Designing a helical minibinder against a Roadblock/LAMTOR2 domain

The target is a Roadblock/LAMTOR2 domain-containing protein from Nitrososphaera: MLADTLLKEIMDANEHVVAALFIEDGQLTIWRGRDDVALPPENKVKDLLFQRLLINALLSAKKEYTGKLHFDLTRYDLIDMVHFGWVRAEKEVILLIIMLKSTNVLAEIEKFQTLISQWKSLSDV

The starting design is a minibinder of 66 residues: SPNYTGEEQAIVDQMIADLEILLANYAIYHDGGDKKKEIAAWREMSKLAKEIAALLVELERKMAER

Backbone model:
């Protein structure tokens, strides 16, 4: 399955999603956004990804106590950012979802996890 | 500021310096359009960031036990 198919499903499944970015080894492979959304300049995106690299390393440093990191949610005044990470075909994959805040964001994140798992199982065929 | 021993501080300082070199190389390869080297530098940065985070957690434990 193509990465674009996953992003389309995420955008279609949730009206709060503003943009979704699929990143491989620090490279923005593809993104989708609502029609009125533009990405920041590429250098700003790279700065954000370097920051996420450091944050993820710290969040994963106590794995023996916490178990595996499944996602993180950063809540700002205007938006939520949801981050997923995994390794696929030896590439470090980051999926970043930018969305408007909702009252049941954890249930929405569970739906995203299901879509990601389904996409992963189909992508090897 | 953590109360590391001199030896502990030197190790942390070297790993941070190595990460800064990797970041500088990553930026050079990105600007130069050398995608293969850019990706390799990113992967090395990711690995080193995890090693630094693990070291910092272990040093925090040691300081709490001292």

The site on the target has a helical stretch from N43 to A61, with the hydrophobic L49, F50, L53, L54, A57 and L58 and the charged K46 and D47. Strands contribute Q27, K91, E92 and I94, and loops add D25, G26, K62 and E90. All structures and binding effects described here are computed, and none is measured.

The model cannot place the starting design on the target with confidence, so it has no reliable contacts. The first variant makes three replacements in the binder's second helix, I39E, S46N and A49E. By the model, it is less likely to bind than the start. Its placement is also uncertain, so contacts offer no explanation.

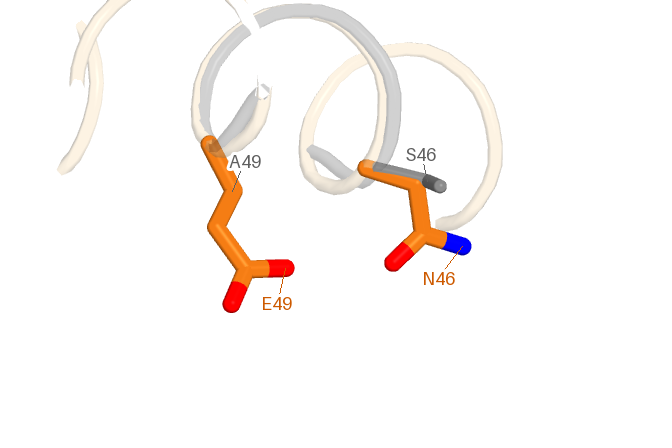
A49E and S46N, with the old binder laid onto the new pose and no target residue near enough to draw; close-ups show old side chains in gray, new ones in orange and target residues in blue. Each close-up shows one of several predicted models, with close polar atoms joined by dashes; the discussion ignores those that don't recur across predictions.

R43F exchanges a positive side chain in the second helix, with no known partner, for an aromatic ring. The predicted chance of binding falls. There is still no dependable pose from which to read a reason.

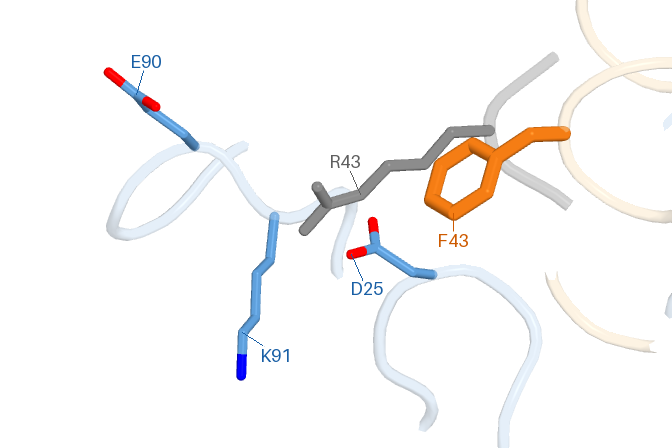
R43F with the target's D25, E90 and K91.

The next variant combines K35E, R43Y and V57I, all at second-helix positions without established contacts. It too is less likely to bind, by the model, and remains unplaced. Both variants lacking the binder's R43 fare worse, which hints that the arginine is useful, although here it is only one of three changes.

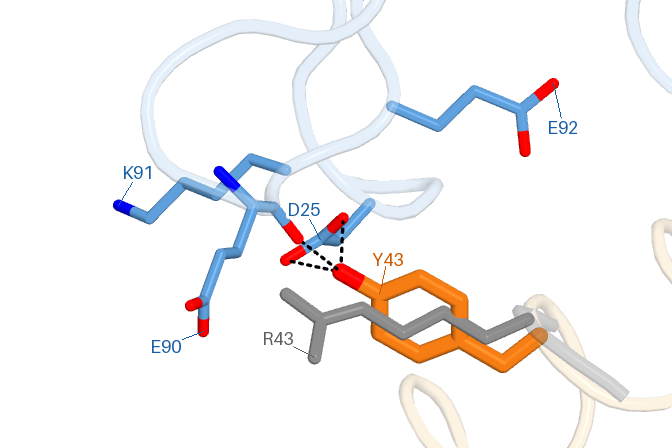
R43Y with the target's D25, E90, K91 and E92.

H30R replaces a histidine in the first helix, again with no reliable contacts. The model finds this variant more likely to bind, and it becomes the best design so far. A confident pose appears, with R30 lying against the target's K46 and forming a salt bridge to its D47. Arginine is longer than histidine and more dependably positive, so it may reach a charge partner that helps fix the binder's position.

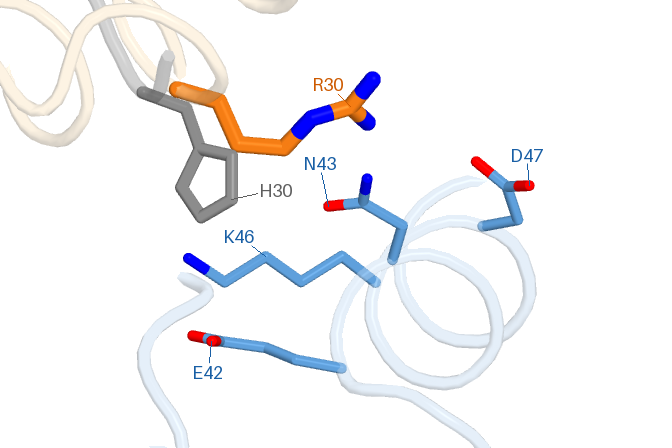
H30R with the target's E42, N43, K46 and D47.

With R30 in place, Y26F removes the hydroxyl from a first-helix tyrosine that only grazes the target's G26 and K46. Binding becomes far less likely in the prediction, and the pose is uncertain again. Such light contacts do not explain so large a loss; this interface may simply be easy to upset.

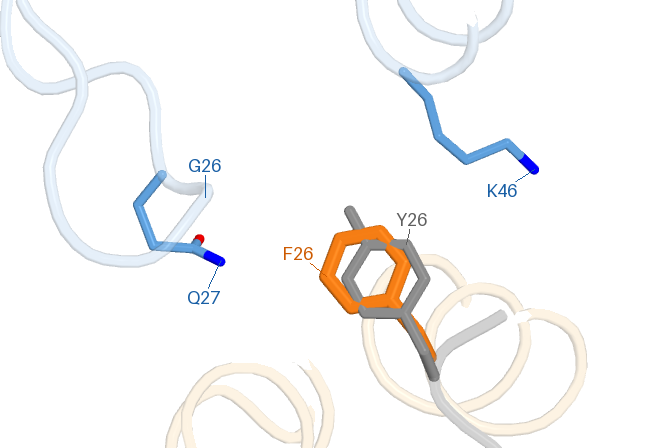
Y26F with the target's G26, Q27 and K46.

R30E, M45R and A49F come together. Beforehand, R30 pairs with the target's D47, while in the second helix M45 rests on the target's F50 and A49 brushes its L53, L54 and A57. The variant is far less likely to bind, by the model, and has no trustworthy pose. An acid facing D47, a charge against F50 and a bulky ring in place of alanine could each be responsible.

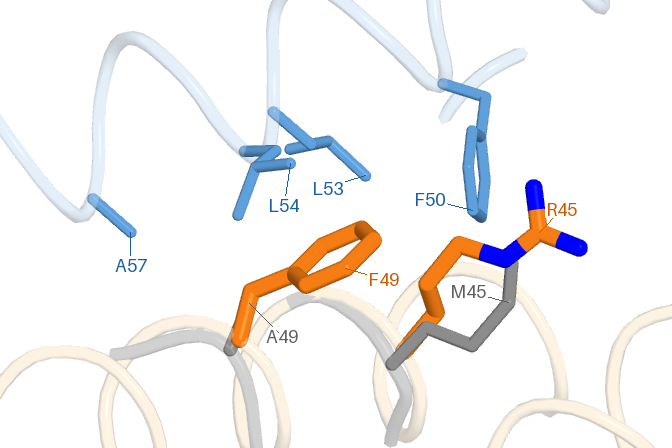
A49F and M45R with the target's F50, L53, L54 and A57.

E38S shortens a second-helix glutamate that hydrogen bonds to the target's Q27 and forms a salt bridge with its K46. The modelled likelihood of binding drops sharply. The binder can no longer be placed reliably, perhaps because serine is too short to reach these neighbors.

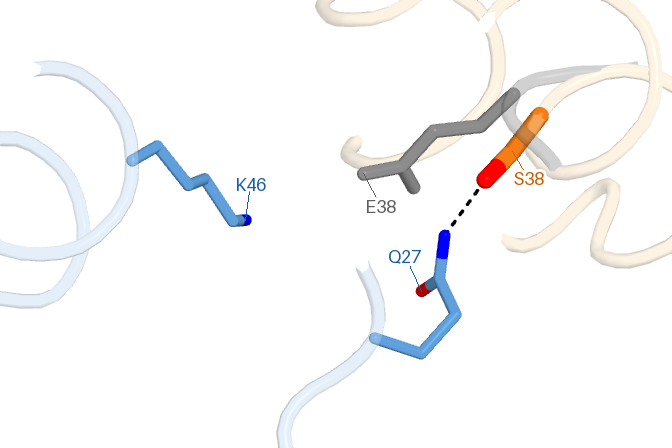
E38S with the target's Q27 and K46.

E38A puts a methyl group in place of the same glutamate, the partner of the target's Q27 and K46. Again the model makes binding far less likely and settles on no pose. A polar and a nonpolar small residue fail alike, suggesting that this design tolerates a short side chain poorly here.

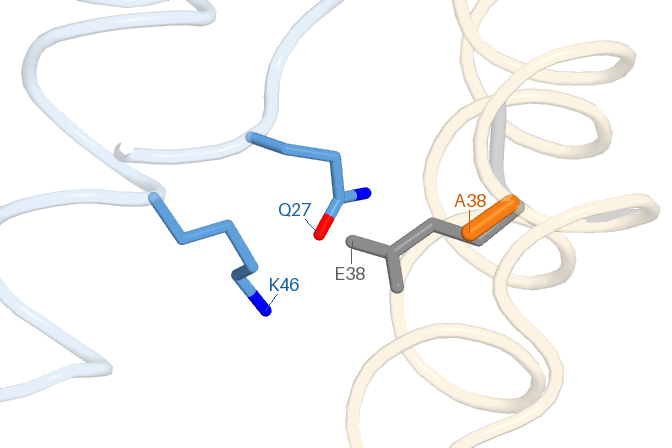
E38A with the target's Q27 and K46.

M45I changes the methionine lying against the target's F50 to another hydrophobic residue. This variant is much less likely to bind, by the model, and its placement is lost. Shape is the probable cause: methionine is slender and flexible, whereas isoleucine branches beside the backbone and has less reach.

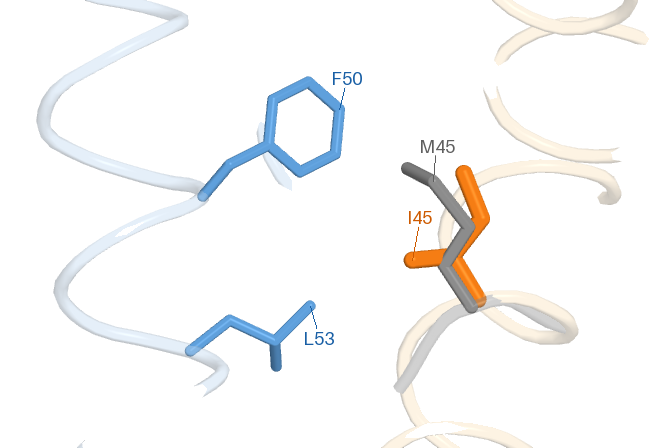
M45I with the target's F50 and L53.

The next replacements are L19A, Y26I and E38R. In the first helix, L19 skims the target's L54 and Y26 skims its G26 and K46; E38 holds its Q27 and K46. By the model, the variant is far more likely to bind, and all three replacements pass into the best design so far. A19 has no steady contact, I26 sits against the target's F50, and R38 lies near the like-charged K46. The binder's Y29 now rests on the target's G26 and hydrogen bonds to its backbone, while Y29's own backbone bonds to K46. The binder's L23 and W42 leave F50, and R30 stops leaning on K46.

The interface appears to reseat, and no single replacement can take the credit. The glutamate's salt bridge is evidently dispensable in this arrangement. Arginine may retain useful length that serine and alanine lack, or the other changes may outweigh its repulsion.

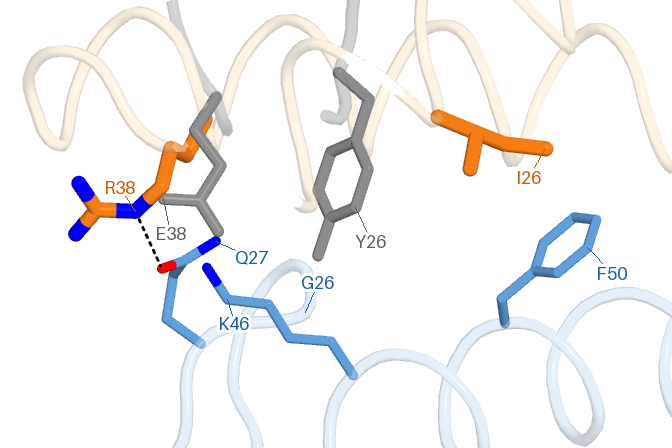
E38R and Y26I with the target's G26, Q27, K46 and F50.

W42R, S46R and E60W all alter the second helix. W42 nestles among the target's D25, G26, L49, L53 and I94 and hydrogen bonds to its E92. The binder's S46 touches L53 and also bonds to E92, and E60 pairs with the target's K62. The prediction is that binding is far less likely. No reliable pose survives. Losing the broad tryptophan ring is a plausible cause, since arginine would fill that partly hydrophobic pocket poorly, but this replacement is not tested alone.

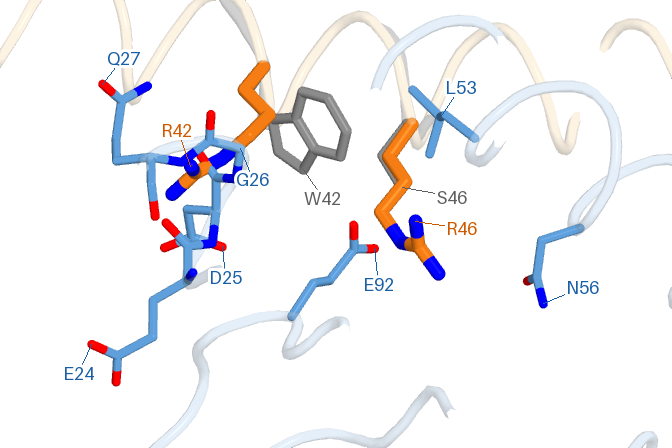
W42R and S46R, with the variant laid onto the earlier design's pose, and the target's E24, D25, G26, Q27, L53, N56 and E92.

I26F enlarges the binder's isoleucine that contacts the target's F50. The variant is more likely to bind, by the model, and is now the best design so far. F26 covers both D47 and F50 of the target, and the binder's L23 returns to F50, although its S46 leaves L53. A flat ring probably covers this surface more fully. Phenylalanine at this very position did badly when the binder had L19 and E38, so its value seems to depend on how the rest of the binder sits.

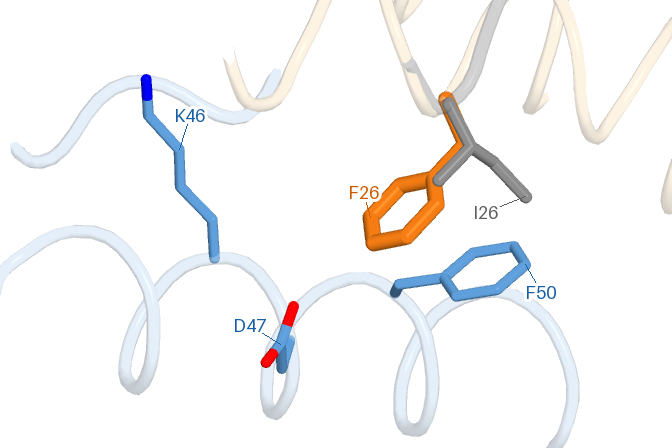
I26F with the target's K46, D47 and F50.

I16E places a charge at a first-helix position with no lasting target contact. The model finds binding about as likely as before, and the replacement is not kept. Glutamate makes no steady contact either, which fits a position outside the interface.

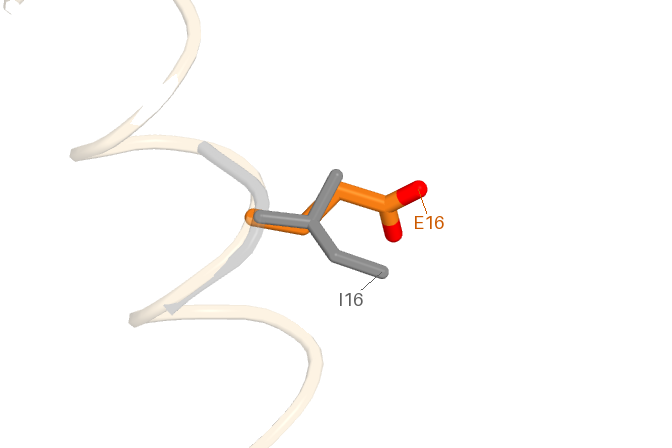
I16E, with no target residue near enough to draw.

L22Q, F26L and I39W affect both helices. L22 touches the target's F50, F26 its D47 and F50, and I39 its D25 and Q27. Together they make binding far less likely, by the model. Q22 and L26 still meet F50, but L26 misses D47 and W39 keeps only Q27. The binder's L23 loses F50, while its S46 regains L53. A smaller, more polar covering over F50 may be the trouble, as may the bulk of W39.

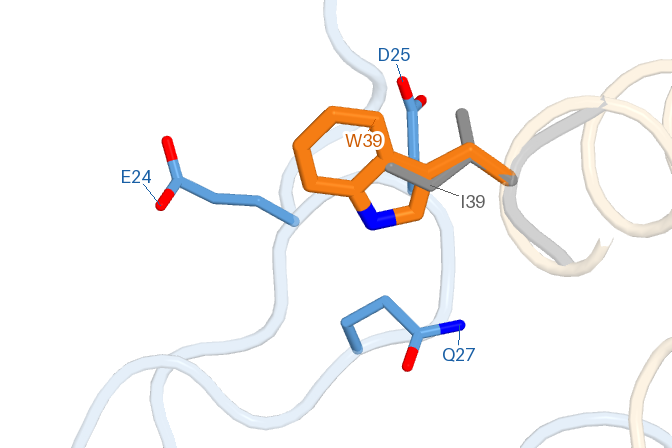
I39W with the target's E24, D25 and Q27.

A19L restores the original leucine where alanine makes no steady contact. The predicted likelihood of binding is essentially unchanged, and A19 stays. Leucine finds no lasting partner either, suggesting that L19A contributed little to the earlier gain, though the background now differs.

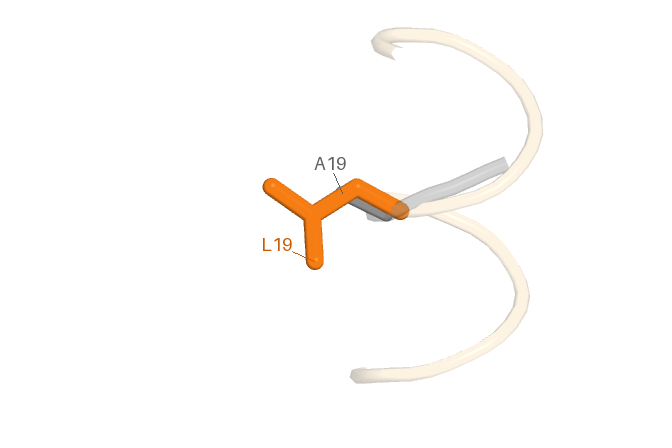
A19L, with no target residue within drawing range.

M45I, A49L and V57I alter hydrophobic residues along the second helix. M45 lies on the target's F50 and L53, A49 lightly meets its L53, L54 and A57, and V57 rests against its A61 and K62. The model rates this variant far less likely to bind. I45 keeps only F50, L49 of the binder presses on F50, L53 and L54, and I57 keeps valine's partners. The binder's L23 loses F50, and its E60 loses the salt bridge to K62. Isoleucine at 45 has already done badly alone, and the added bulk at 49 may push the helices out of their fit.

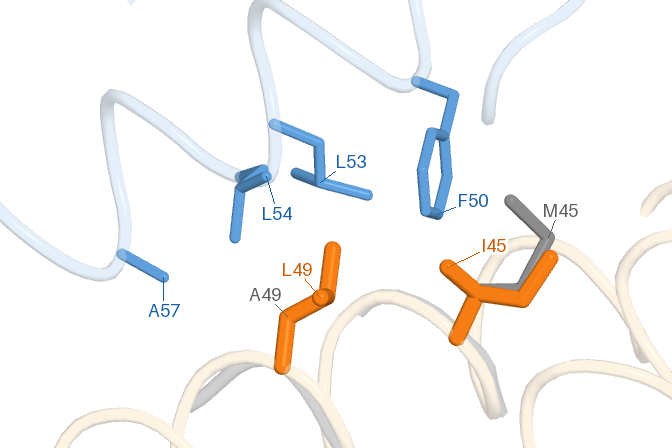
A49L and M45I with the target's F50, L53, L54 and A57.

Next come F26Y, Y29R and L56Y. F26 covers the target's D47 and F50, Y29 rests against and hydrogen bonds with its G26 and K46, and L56, in the second helix, grazes its L58. Binding is far less likely, by the model. Y26 hydrogen bonds to D47 and stays on F50. R29 bonds to the backbone of the target's G26 and K46 but lies against only K46, and Y56 has no steady contact. L23 leaves F50, and R30 loses both its contact with the target's N43 and its backbone bond to K46. The new hydrogen bonds apparently cannot make up for the disturbed fit along the first helix.

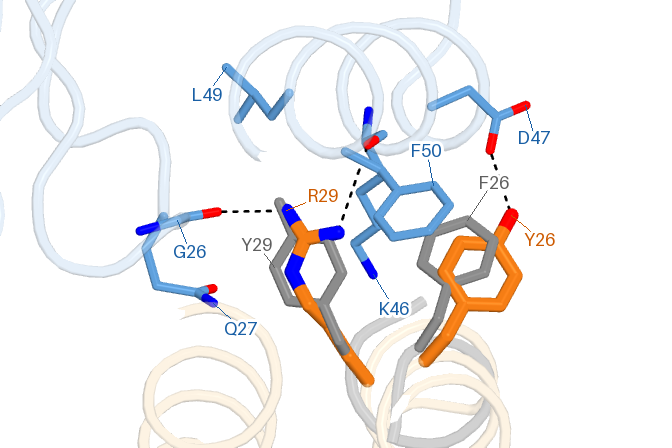
Y29R and F26Y with the target's G26, Q27, K46, D47, L49 and F50.

D13G removes a first-helix side chain that has no regular target partner. The variant is about as likely to bind, by the model, and is not adopted. G13 also stays clear of the target, and glycine's usual cost to a helix does not show in this outcome.

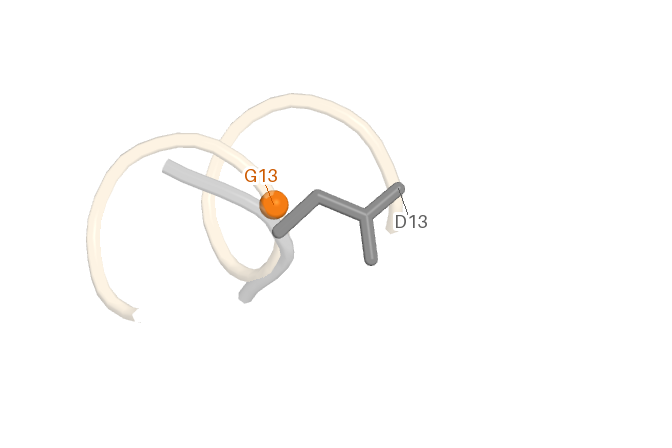
D13G, with no target residue close enough to show.

E60L replaces the second-helix glutamate paired with the target's K62. The modelled chance of binding hardly moves, so E60 remains. Leucine has no steady contact, the binder's V57 loses the target's A61, and its S46 gains L53. The salt bridge seems to add little, as is common for exposed charge pairs at the edge of an interface.

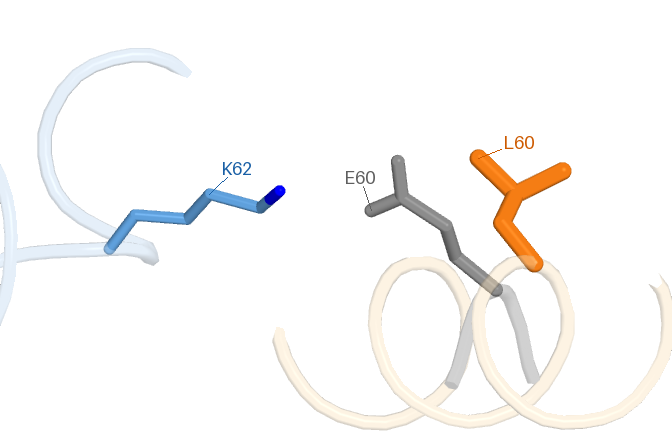
E60L with the target's K62.

The best design overall differs from the start by L19A, Y26F, H30R and E38R, has a confident predicted interface, and is far more likely to bind, by the model: SPNYTGEEQAIVDQMIADAEILLANFAIYRDGGDKKKRIAAWREMSKLAKEIAALLVELERKMAER

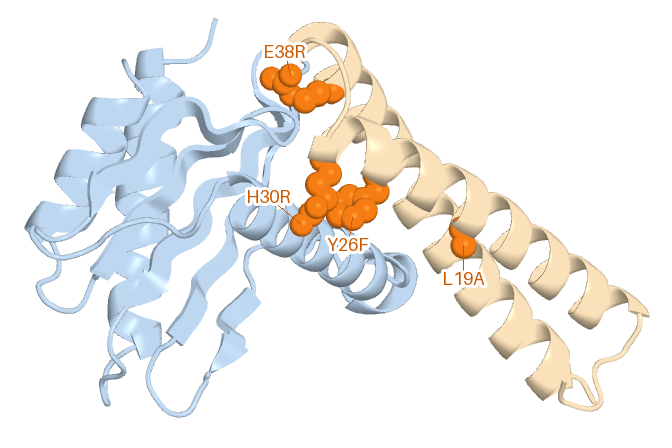
The whole final complex, with the target pale blue, the binder pale orange and side chains that differ from the start as orange spheres.

The predictions favor a well-fitted hydrophobic covering for the target's F50, supplied by the binder's L22, L23, F26 and M45. Single replacements support an unbranched methionine at 45 and, in the final arrangement, phenylalanine at 26. They also favor arginine at binder position 30, paired with the target's D47. Nearby, the binder's Y29 holds the target's G26 and K46, and its D31 hydrogen bonds to N43.

In the second helix, the favored design sets W42 against the target's L49, L53 and I94, with W42, S46 and K50 all engaging the target's E92. The binder's R43 pairs with D25, its I39 meets D25 and Q27, and its A53 and V57 lie against the target's helix near A57 and A61. These roles rest mostly on modelled contacts and combined replacements, so they are less certain.

The predictions argue against branching at binder position 45 and, more tentatively, against a short side chain at 38, an aromatic ring at 43, an acid at 30, or bulk at 49. Positions 13, 16, 19 and 60 tolerate the replacements tried. Extra contacts alone do not make predicted binding more likely, and a replacement that fails in one arrangement can be favored in another.